Design review of a minibinder against a YecA family protein

The binder covers a mixed surface on its target, a YecA family protein from Gammaproteobacteria. An acidic helix lies at one end, methionine, leucine and tyrosine side chains run across the middle, and a proline-containing loop lies at the other end.

Target sequence: MNQMMNDAQLERLEDFLLAHLEEGCMPLDVAQGFLSAIVSGPQLIMPNQWLPNILGDTNFASNKEAKDIMELVMSLYSTTLAELENQDYAPMILSMEEGHEDDPLPLPYGWCEGYIIGWNMQGESALDDMAGDESAAMHLGPVAAFLMYEEDQLLNPPNETEHREAADQLANSAMALYEWWKPRRAAPTGC

Starting binder sequence: SAIERMLEQYETLYDIFRRALRARLGDDAPEGIDPAYVLREIVNKDSPEARALSRKERRQFIAASRALLRLQRVLRANGYADRLPY

Predicted structure:
Amino acid sequence: MNQMMNDAQLERLEDFLLAHLEEGCMPLDVAQGFLSAIVSGPQLIMPNQWLPNILGDTNFASNKEAKDIMELVMSLYSTTLAELENQDYAPMILSMEEGHEDDPLPLPYGWCEGYIIGWNMQGESALDDMAGDESAAMHLGPVAAFLMYEEDQLLNPPNETEHREAADQLANSAMALYEWWKPRRAAPTGC
Amino acid sequence: SAIERMLEQYETLYDIFRRALRARLGDDAPEGIDPAYVLREIVNKDSPEARALSRKERRQFIAASRALLRLQRVLRANGYADRLPY
Repeated sequence: MNQMMNDAQLERLEDFLLAHLEEGCMPLDVAQGFLSAIVSGPQLIMPNQWLPNILGDTNFASNKEAKDIMELVMSLYSTTLAELENQDYAPMILSMEEGHEDDPLPLPYGWCEGYIIGWNMQGESALDDMAGDESAAMHLGPVAAFLMYEEDQLLNPPNETEHREAADQLANSAMALYEWWKPRRAAPTGC
Repeated sequence: SAIERMLEQYETLYDIFRRALRARLGDDAPEGIDPAYVLREIVNKDSPEARALSRKERRQFIAASRALLRLQRVLRANGYADRLPY
């Protein structure tokens, strides 16, 4: 079955998520980051478990709308999985122009927020395992640069140069962590 | 300091955000541009302002607004509320 999203489907989903942000929907960049972790980790997490994170407490206008939107979210899931499997993945990192478009500032916060939410759903042991392996842990660093954990504590706020460098690494981080889990997910005893 | 670096990051992003929004909305842009207001009233509503923005622009302003609000939350928690432009 072809599950790849076309542009019109992506636009429809995005418009819906944007219209329902106050009801708890994730913006599209957050949702893609979230699904990237969901498909990468050691657990098979079923749609009924992760759909509420993307859709919040949204009231659908009809059963048809609910079905249409859920199908679009499942298509985003399938597209994300296929891109990571093929190592042809680009995180949805938006950017802002600095006036005359000299050097747009990347905005990785949403994608990183979603990505970490997804890894937390994979379980505390998954994060611990990645953090405890030097080859996996190096790929968590660029993500961590954009997280703000506690009210009175700052993890690692980057300056602008570090910001741009970390943002540039996020695609490699996502793909590397997907690959790091792949043998561990499919056959734990054969790893 | 770490909080001073975060304040610098906030100020850089806010300046870009403010200038980009004024470039797109012109005289209709609010004087003190509050990211929470942008999310509630400009980009999440079916309004003339929202329709004036392209899909890419709406994504950018939503992402920037959310980033600013996250930075703002940490800055307030660390005693920098007086440094925020609103």

The structures and binding effects described here may be plausible, but all are computed and none is measured.

The binder has 86 residues and meets the target mainly through helices 1 and 4. On helix 4, binder R55, R58 and R59 face the acidic patch formed by target E11, E14 and D15, while later turns lie against target M96, Y109 and M148. Helix 1 runs from target L154 and P157 to target M96 and E98. Every substitution is in the binder, and each design is built from and compared with the best design so far.

The first design makes L39V in helix 2, where the leucine only grazes target L21. Taken on its own, L39V appears to disfavor predicted binding. The valine has no lasting target contact, while binder A20 gains one with target E98. The contacts do not explain the loss, though valine's lower helix propensity may contribute.

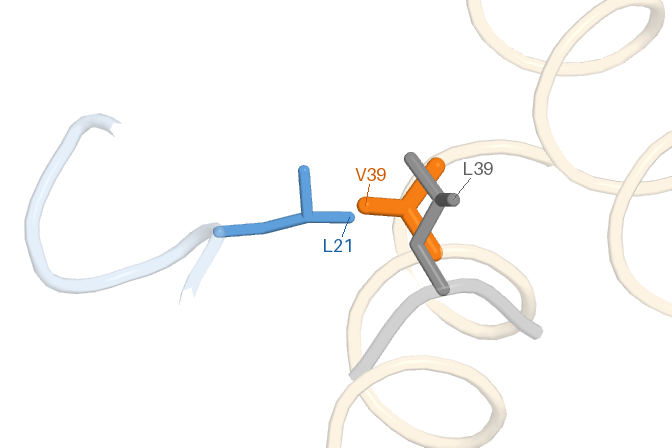
Binder L39V near target L21, with the old side chain in gray, the new one in orange and target residues in blue. In every panel, a dashed line is a polar contact in that particular model; the text follows the consensus of the predictions, so the two can differ.

Next is R5F+R59L. In helix 1, R5 hydrogen-bonds to the backbone of target P157 and forms a salt bridge with target E162, while R59 pairs with target E14 and rests on target L94. The prediction flags R5F+R59L for a possible affinity loss. F5 lies along target P158, N159 and E160, L59 still touches target E14, and binder Q60 loses its hold on target S95. The new nonpolar contacts may not repay the lost polar ones.

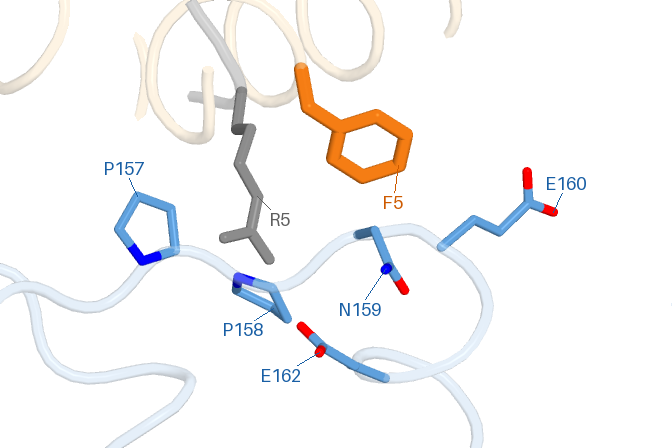
Binder R5F beside target P157, P158, N159, E160 and E162.

Q9N+R66N shortens a helix 1 glutamine that hydrogen-bonds to target Y109 and H163, and a helix 4 arginine that touches target P27 and pairs with target E113. As far as binding goes, the pair is predicted to be detrimental. The binder cannot be placed reliably, so its new contacts are unknown. Asparagine may be too short at either site.

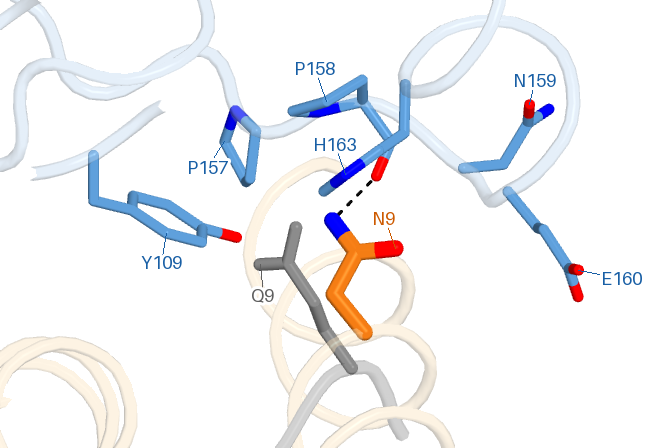
Binder Q9N with target Y109, H163 and the loop from P157 to E160.

R59E reverses the charge of the residue that lies against target L94 and pairs with target E14. If you make R59E in this binder, predicted binding drops sharply. No dependable model of the complex emerges, but repulsion between the glutamate and the target's acidic helix is a likely cause.

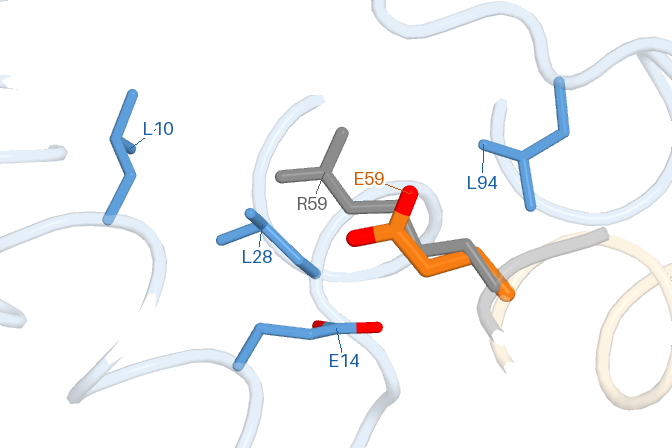
Binder R59E among target L10, E14, L28 and L94.

R5Y+R55Y replaces the arginine at target P157 and E162, along with the one forming salt bridges to target E11, E14 and D15. The binder bearing both tyrosines is expected to stick less well than the best design so far. Its placement is uncertain. Lost charge pairing is a reasonable explanation, though either site could be responsible.

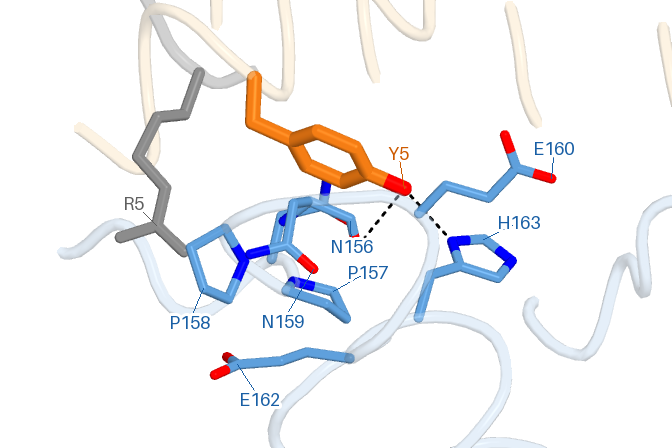
Binder R5Y beside target N156 to E160, E162 and H163.

In R40Y+R70F, the helix 2 arginine has only marginal contact with target E22, whereas R70 in helix 4 forms a salt bridge with target E113. The computed outcome is a loss of binding. The binder adopts a different pose, with F70 against target L127 and L140 and Y40 making no consistent contact. The phenylalanine may prefer a competing hydrophobic patch.

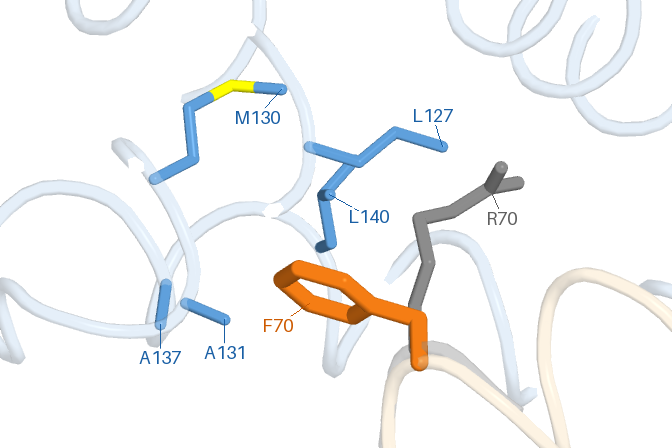
Binder R70F near target L127, M130 and L140, with the old binder laid onto the new pose.

F17N+R59E combines a change in helix 1, where F17 brushes target M96, with the charge reversal beside target E14 and L94. Taken together, they appear to disfavor predicted binding strongly. Again the complex cannot be modelled with confidence. R59E alone gives a large loss, so little can be learned about F17N.

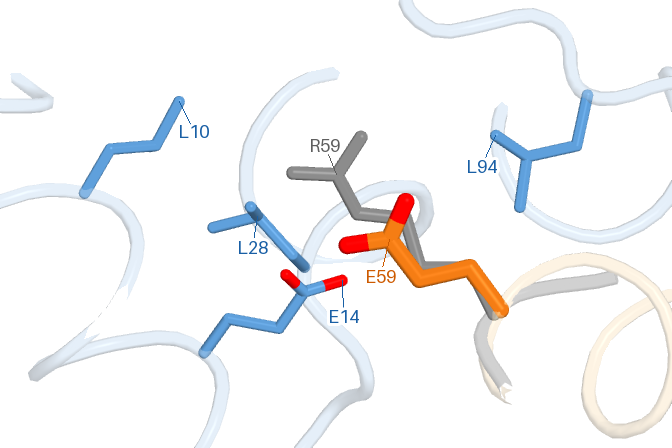
Binder R59E near target L10, E14, L28 and L94, with the variant laid onto the earlier design's pose.

R5W+N44W changes the arginine at target P157 and E162, and a loop asparagine that skims target L18 and L21. The prediction flags this pair for a possible large affinity loss. There is no reliable pose to interpret. Added bulk at either site, or the missing arginine interactions, could be the cause.

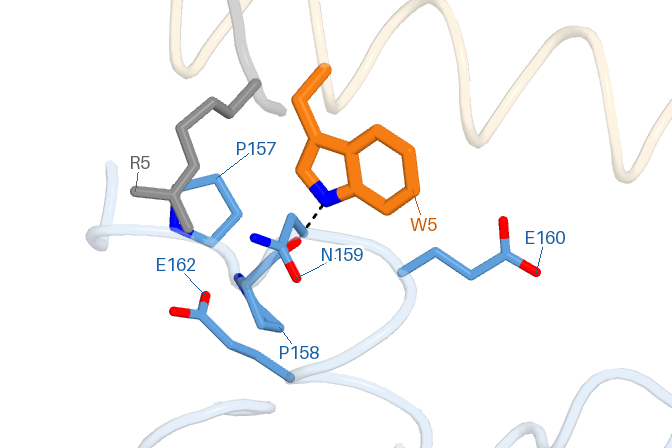
Binder R5W beside target P157 to E160 and E162.

R59Y+N78H alters both ends of helix 4, where R59 meets target E14 and L94 and N78 just reaches target E151. For binding to the target, the combination is computed to be detrimental. Y59 lies among target L18, P27, L28, D29 and L94, hydrogen-bonding to D29 and the backbone there, and H78 bonds to the backbone of target E151. These added contacts do not account for the loss. The starting binder remains the best design so far.

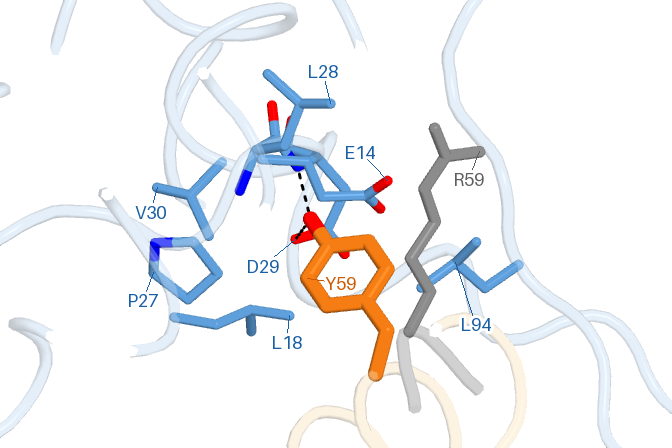
Binder R59Y among target E14, L18, P27, L28, D29 and L94.

R70N+L71F changes neighbors in helix 4, with R70 paired to target E113 and L71 resting on target M148. If you make both substitutions, predicted binding goes up. N70 gives up the salt bridge and touches target M148, while F71 spans target Y109 and M148. Binder R5 also trades its salt bridge for a hydrogen bond to target N156. The aromatic ring plausibly fills the hydrophobic patch better, although its effect is not isolated. Both substitutions are carried forward.

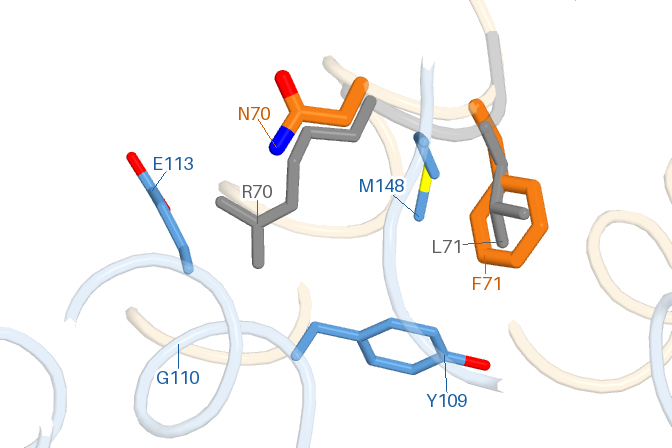
Binder R70N+L71F with target Y109, G110, E113 and M148.

N70R+A77R restores arginine where N70 touches target M148, and lengthens a helix 4 alanine that scarcely reaches target E150. This binder is predicted to hold the target better than the best design so far. R70 regains the salt bridge to target E113 and lies along target Y109 and M148, while R77 rests on target Y149. Arginine may suit this area because its long stem can cover nonpolar groups while its tip approaches nearby acids. Both are kept, leaving L71F+A77R relative to the start.

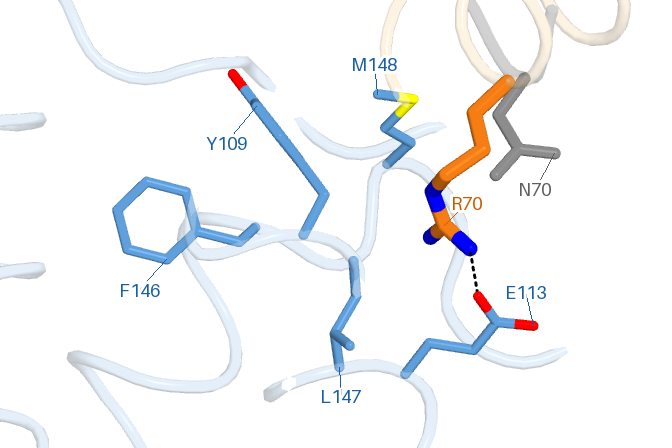
Binder N70R beside target Y109, E113, F146, L147 and M148.

A63L+R66E acts on the middle of helix 4, where A63 touches target L94 and R66 touches target P27. The predicted outcome is a large loss of binding. L63 reaches target L94 and L107, E66 has no stable partner, and helix 1 loses contacts with target L107, L154 and P157. Leucine may crowd a close fit, or glutamate may be repelled by the acidic target.

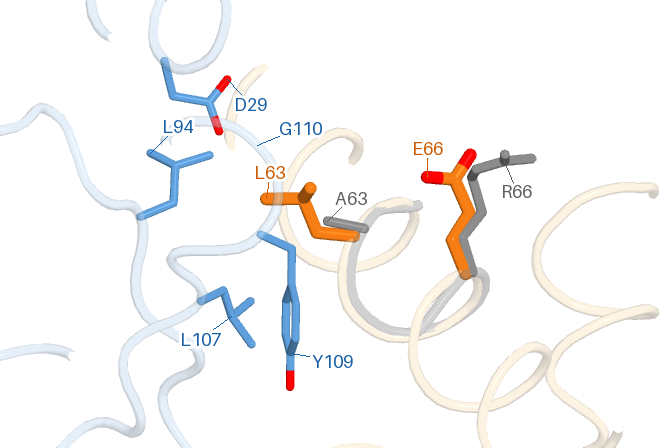
Binder A63L+R66E near target D29, L94, L107 and Y109, with the old binder laid onto the new pose.

R55K+V74M changes the arginine paired with target E11, E14 and D15, and a helix 4 valine against target M148 and Y149. Taken as a pair, these appear to weaken modelled binding. K55 keeps the bridges to target E11 and D15 but misses E14, and M74 retains only target Y149. Binder R70 also loses its bridge to target E113. Side-chain shape may therefore matter at one or both sites, even with charge and hydrophobicity preserved.

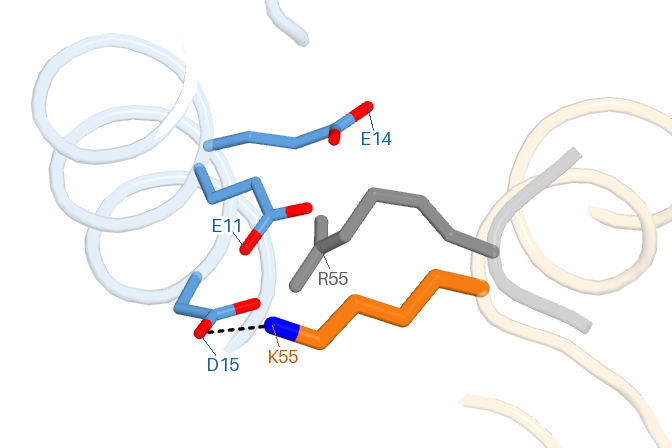
Binder R55K facing target E11, E14 and D15.

M6L replaces a helix 1 methionine nestled against target M148, L154 and P157. The prediction marks M6L as possibly making no difference to affinity. Leucine keeps only the contact with target M148, which suggests that methionine's extra reach adds little. M6 stays.

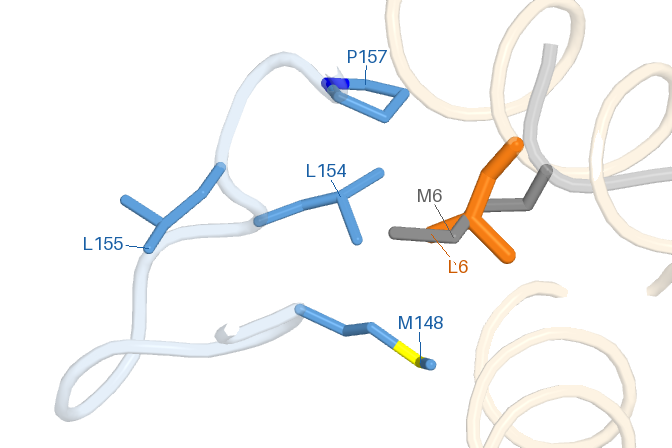
Binder M6L with target M148, L154, L155 and P157.

I42L changes a helix 2 residue that has no persistent contact with the target. As far as predicted binding goes, I42L is beneficial. L42 also stays off the target, but neighboring binder V43 now touches target L18, while binder I16 and Q60 lose contact with target M96. The effect is presumably indirect, perhaps through altered packing of helix 2. I42L joins the best design so far.

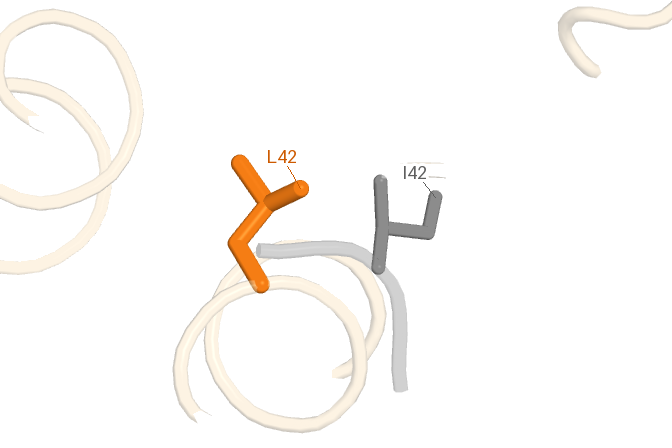
Binder I42L, with no target residue close enough to be drawn.

In Q9W+Q60L, Q9 starts against target P157 with a hydrogen bond to the backbone of target P158, and Q60 in helix 4 touches target S95. If you make both, computed binding stays about level. W9 contacts target L105, P157, E160 and H163 and hydrogen-bonds to target Y109, while L60 covers target L94, S95 and M96. Binder L13, V43 and F61 lose contacts with target L107, L18 and M96 respectively, which may offset the gains. Neither substitution is kept.

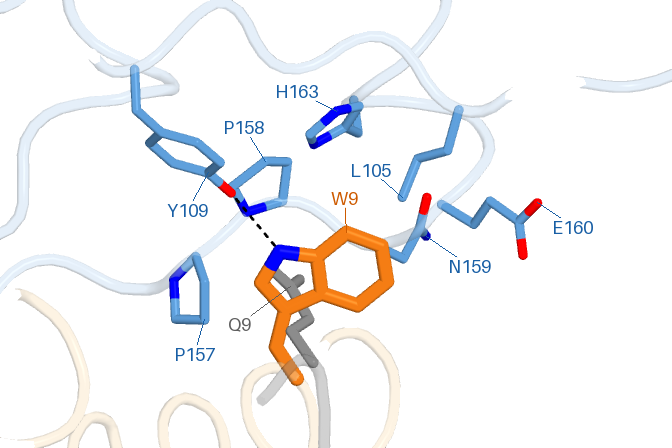
Binder Q9W among target L105, Y109, P157, E160 and H163.

R59Y now comes alone, replacing the arginine that pairs with target E14 and touches target L94. The binder bearing it is predicted to stick about as well as the best design so far. Y59 lies against target E14 and L18 and hydrogen-bonds to target D15. These contacts may compensate for the salt bridge, so a positive charge seems dispensable here in this background. R59 is retained.

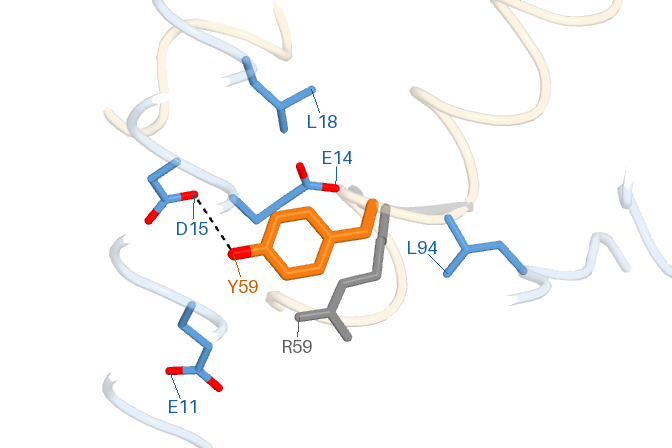
Binder R59Y with target E11, E14, D15, L18 and L94.

F61Q+F71A removes aromatic rings from helix 4, one on target M96 and the other across target Y109 and M148. The modelled outcome is a large loss of binding. Q61 hardly reaches target M96, A71 keeps only target M148, and binder V74 and R77 lose their packing against target M148 and Y149 respectively. The salt bridge from binder R19 to target E98 also disappears. Reduced hydrophobic burial is the likely cause, though the two sites cannot be separated.

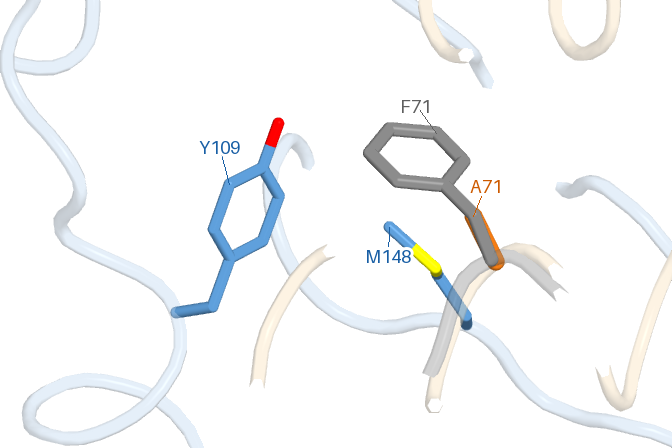
Binder F71A beside target Y109 and M148.

The best design overall is I42L+L71F+A77R. It is predicted to bind far better than the starting binder, and its interface is modelled with confidence.

Final binder sequence: SAIERMLEQYETLYDIFRRALRARLGDDAPEGIDPAYVLRELVNKDSPEARALSRKERRQFIAASRALLRFQRVLRRNGYADRLPY

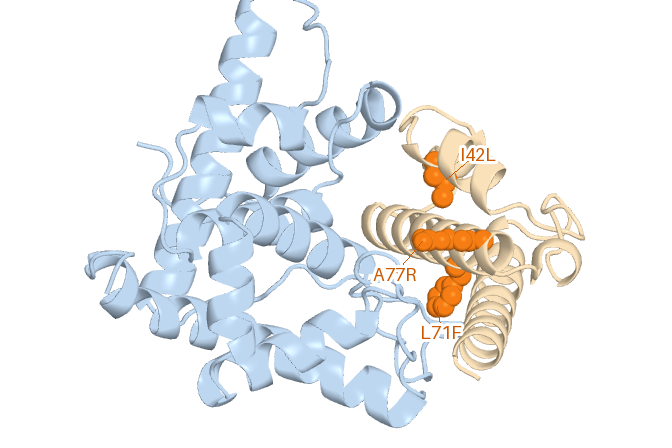
The whole final complex, with the target in pale blue, the binder in pale orange and the side chains of I42L+L71F+A77R as orange spheres.

The predictions favor a binder whose helix 4 combines hydrophobic packing with positive charge near the target's acids. Binder R55, R58 and R59 serve target E11, E14 and D15, and position 59 can also accept tyrosine. Binder F61 covers target M96, F71 spans target Y109 and M148, and the compact V74 sits against target M148 and Y149, with alanines at binder positions 63, 64 and 67 allowing a close approach. Binder R70 and R77 add packing and pair with target E113 and D152. Most of these preferences rest on paired substitutions or modelled contacts, so individual contributions remain uncertain.

Outside helix 4, the favored design has arginine at binder position 5 beside target N156 and P157, methionine or leucine at position 6, and leucine at position 42 behind the interface. The clearest thing to avoid is an acidic residue at binder position 59. The predictions also argue against removing both phenylalanines at 61 and 71 and against combining a larger residue at 63 with an acid at 66, and every pair that puts an aromatic at position 5 fares worse. Larger side chains that add local contacts do not reliably improve predicted binding, so each is best judged together with its effect on the rest of the interface.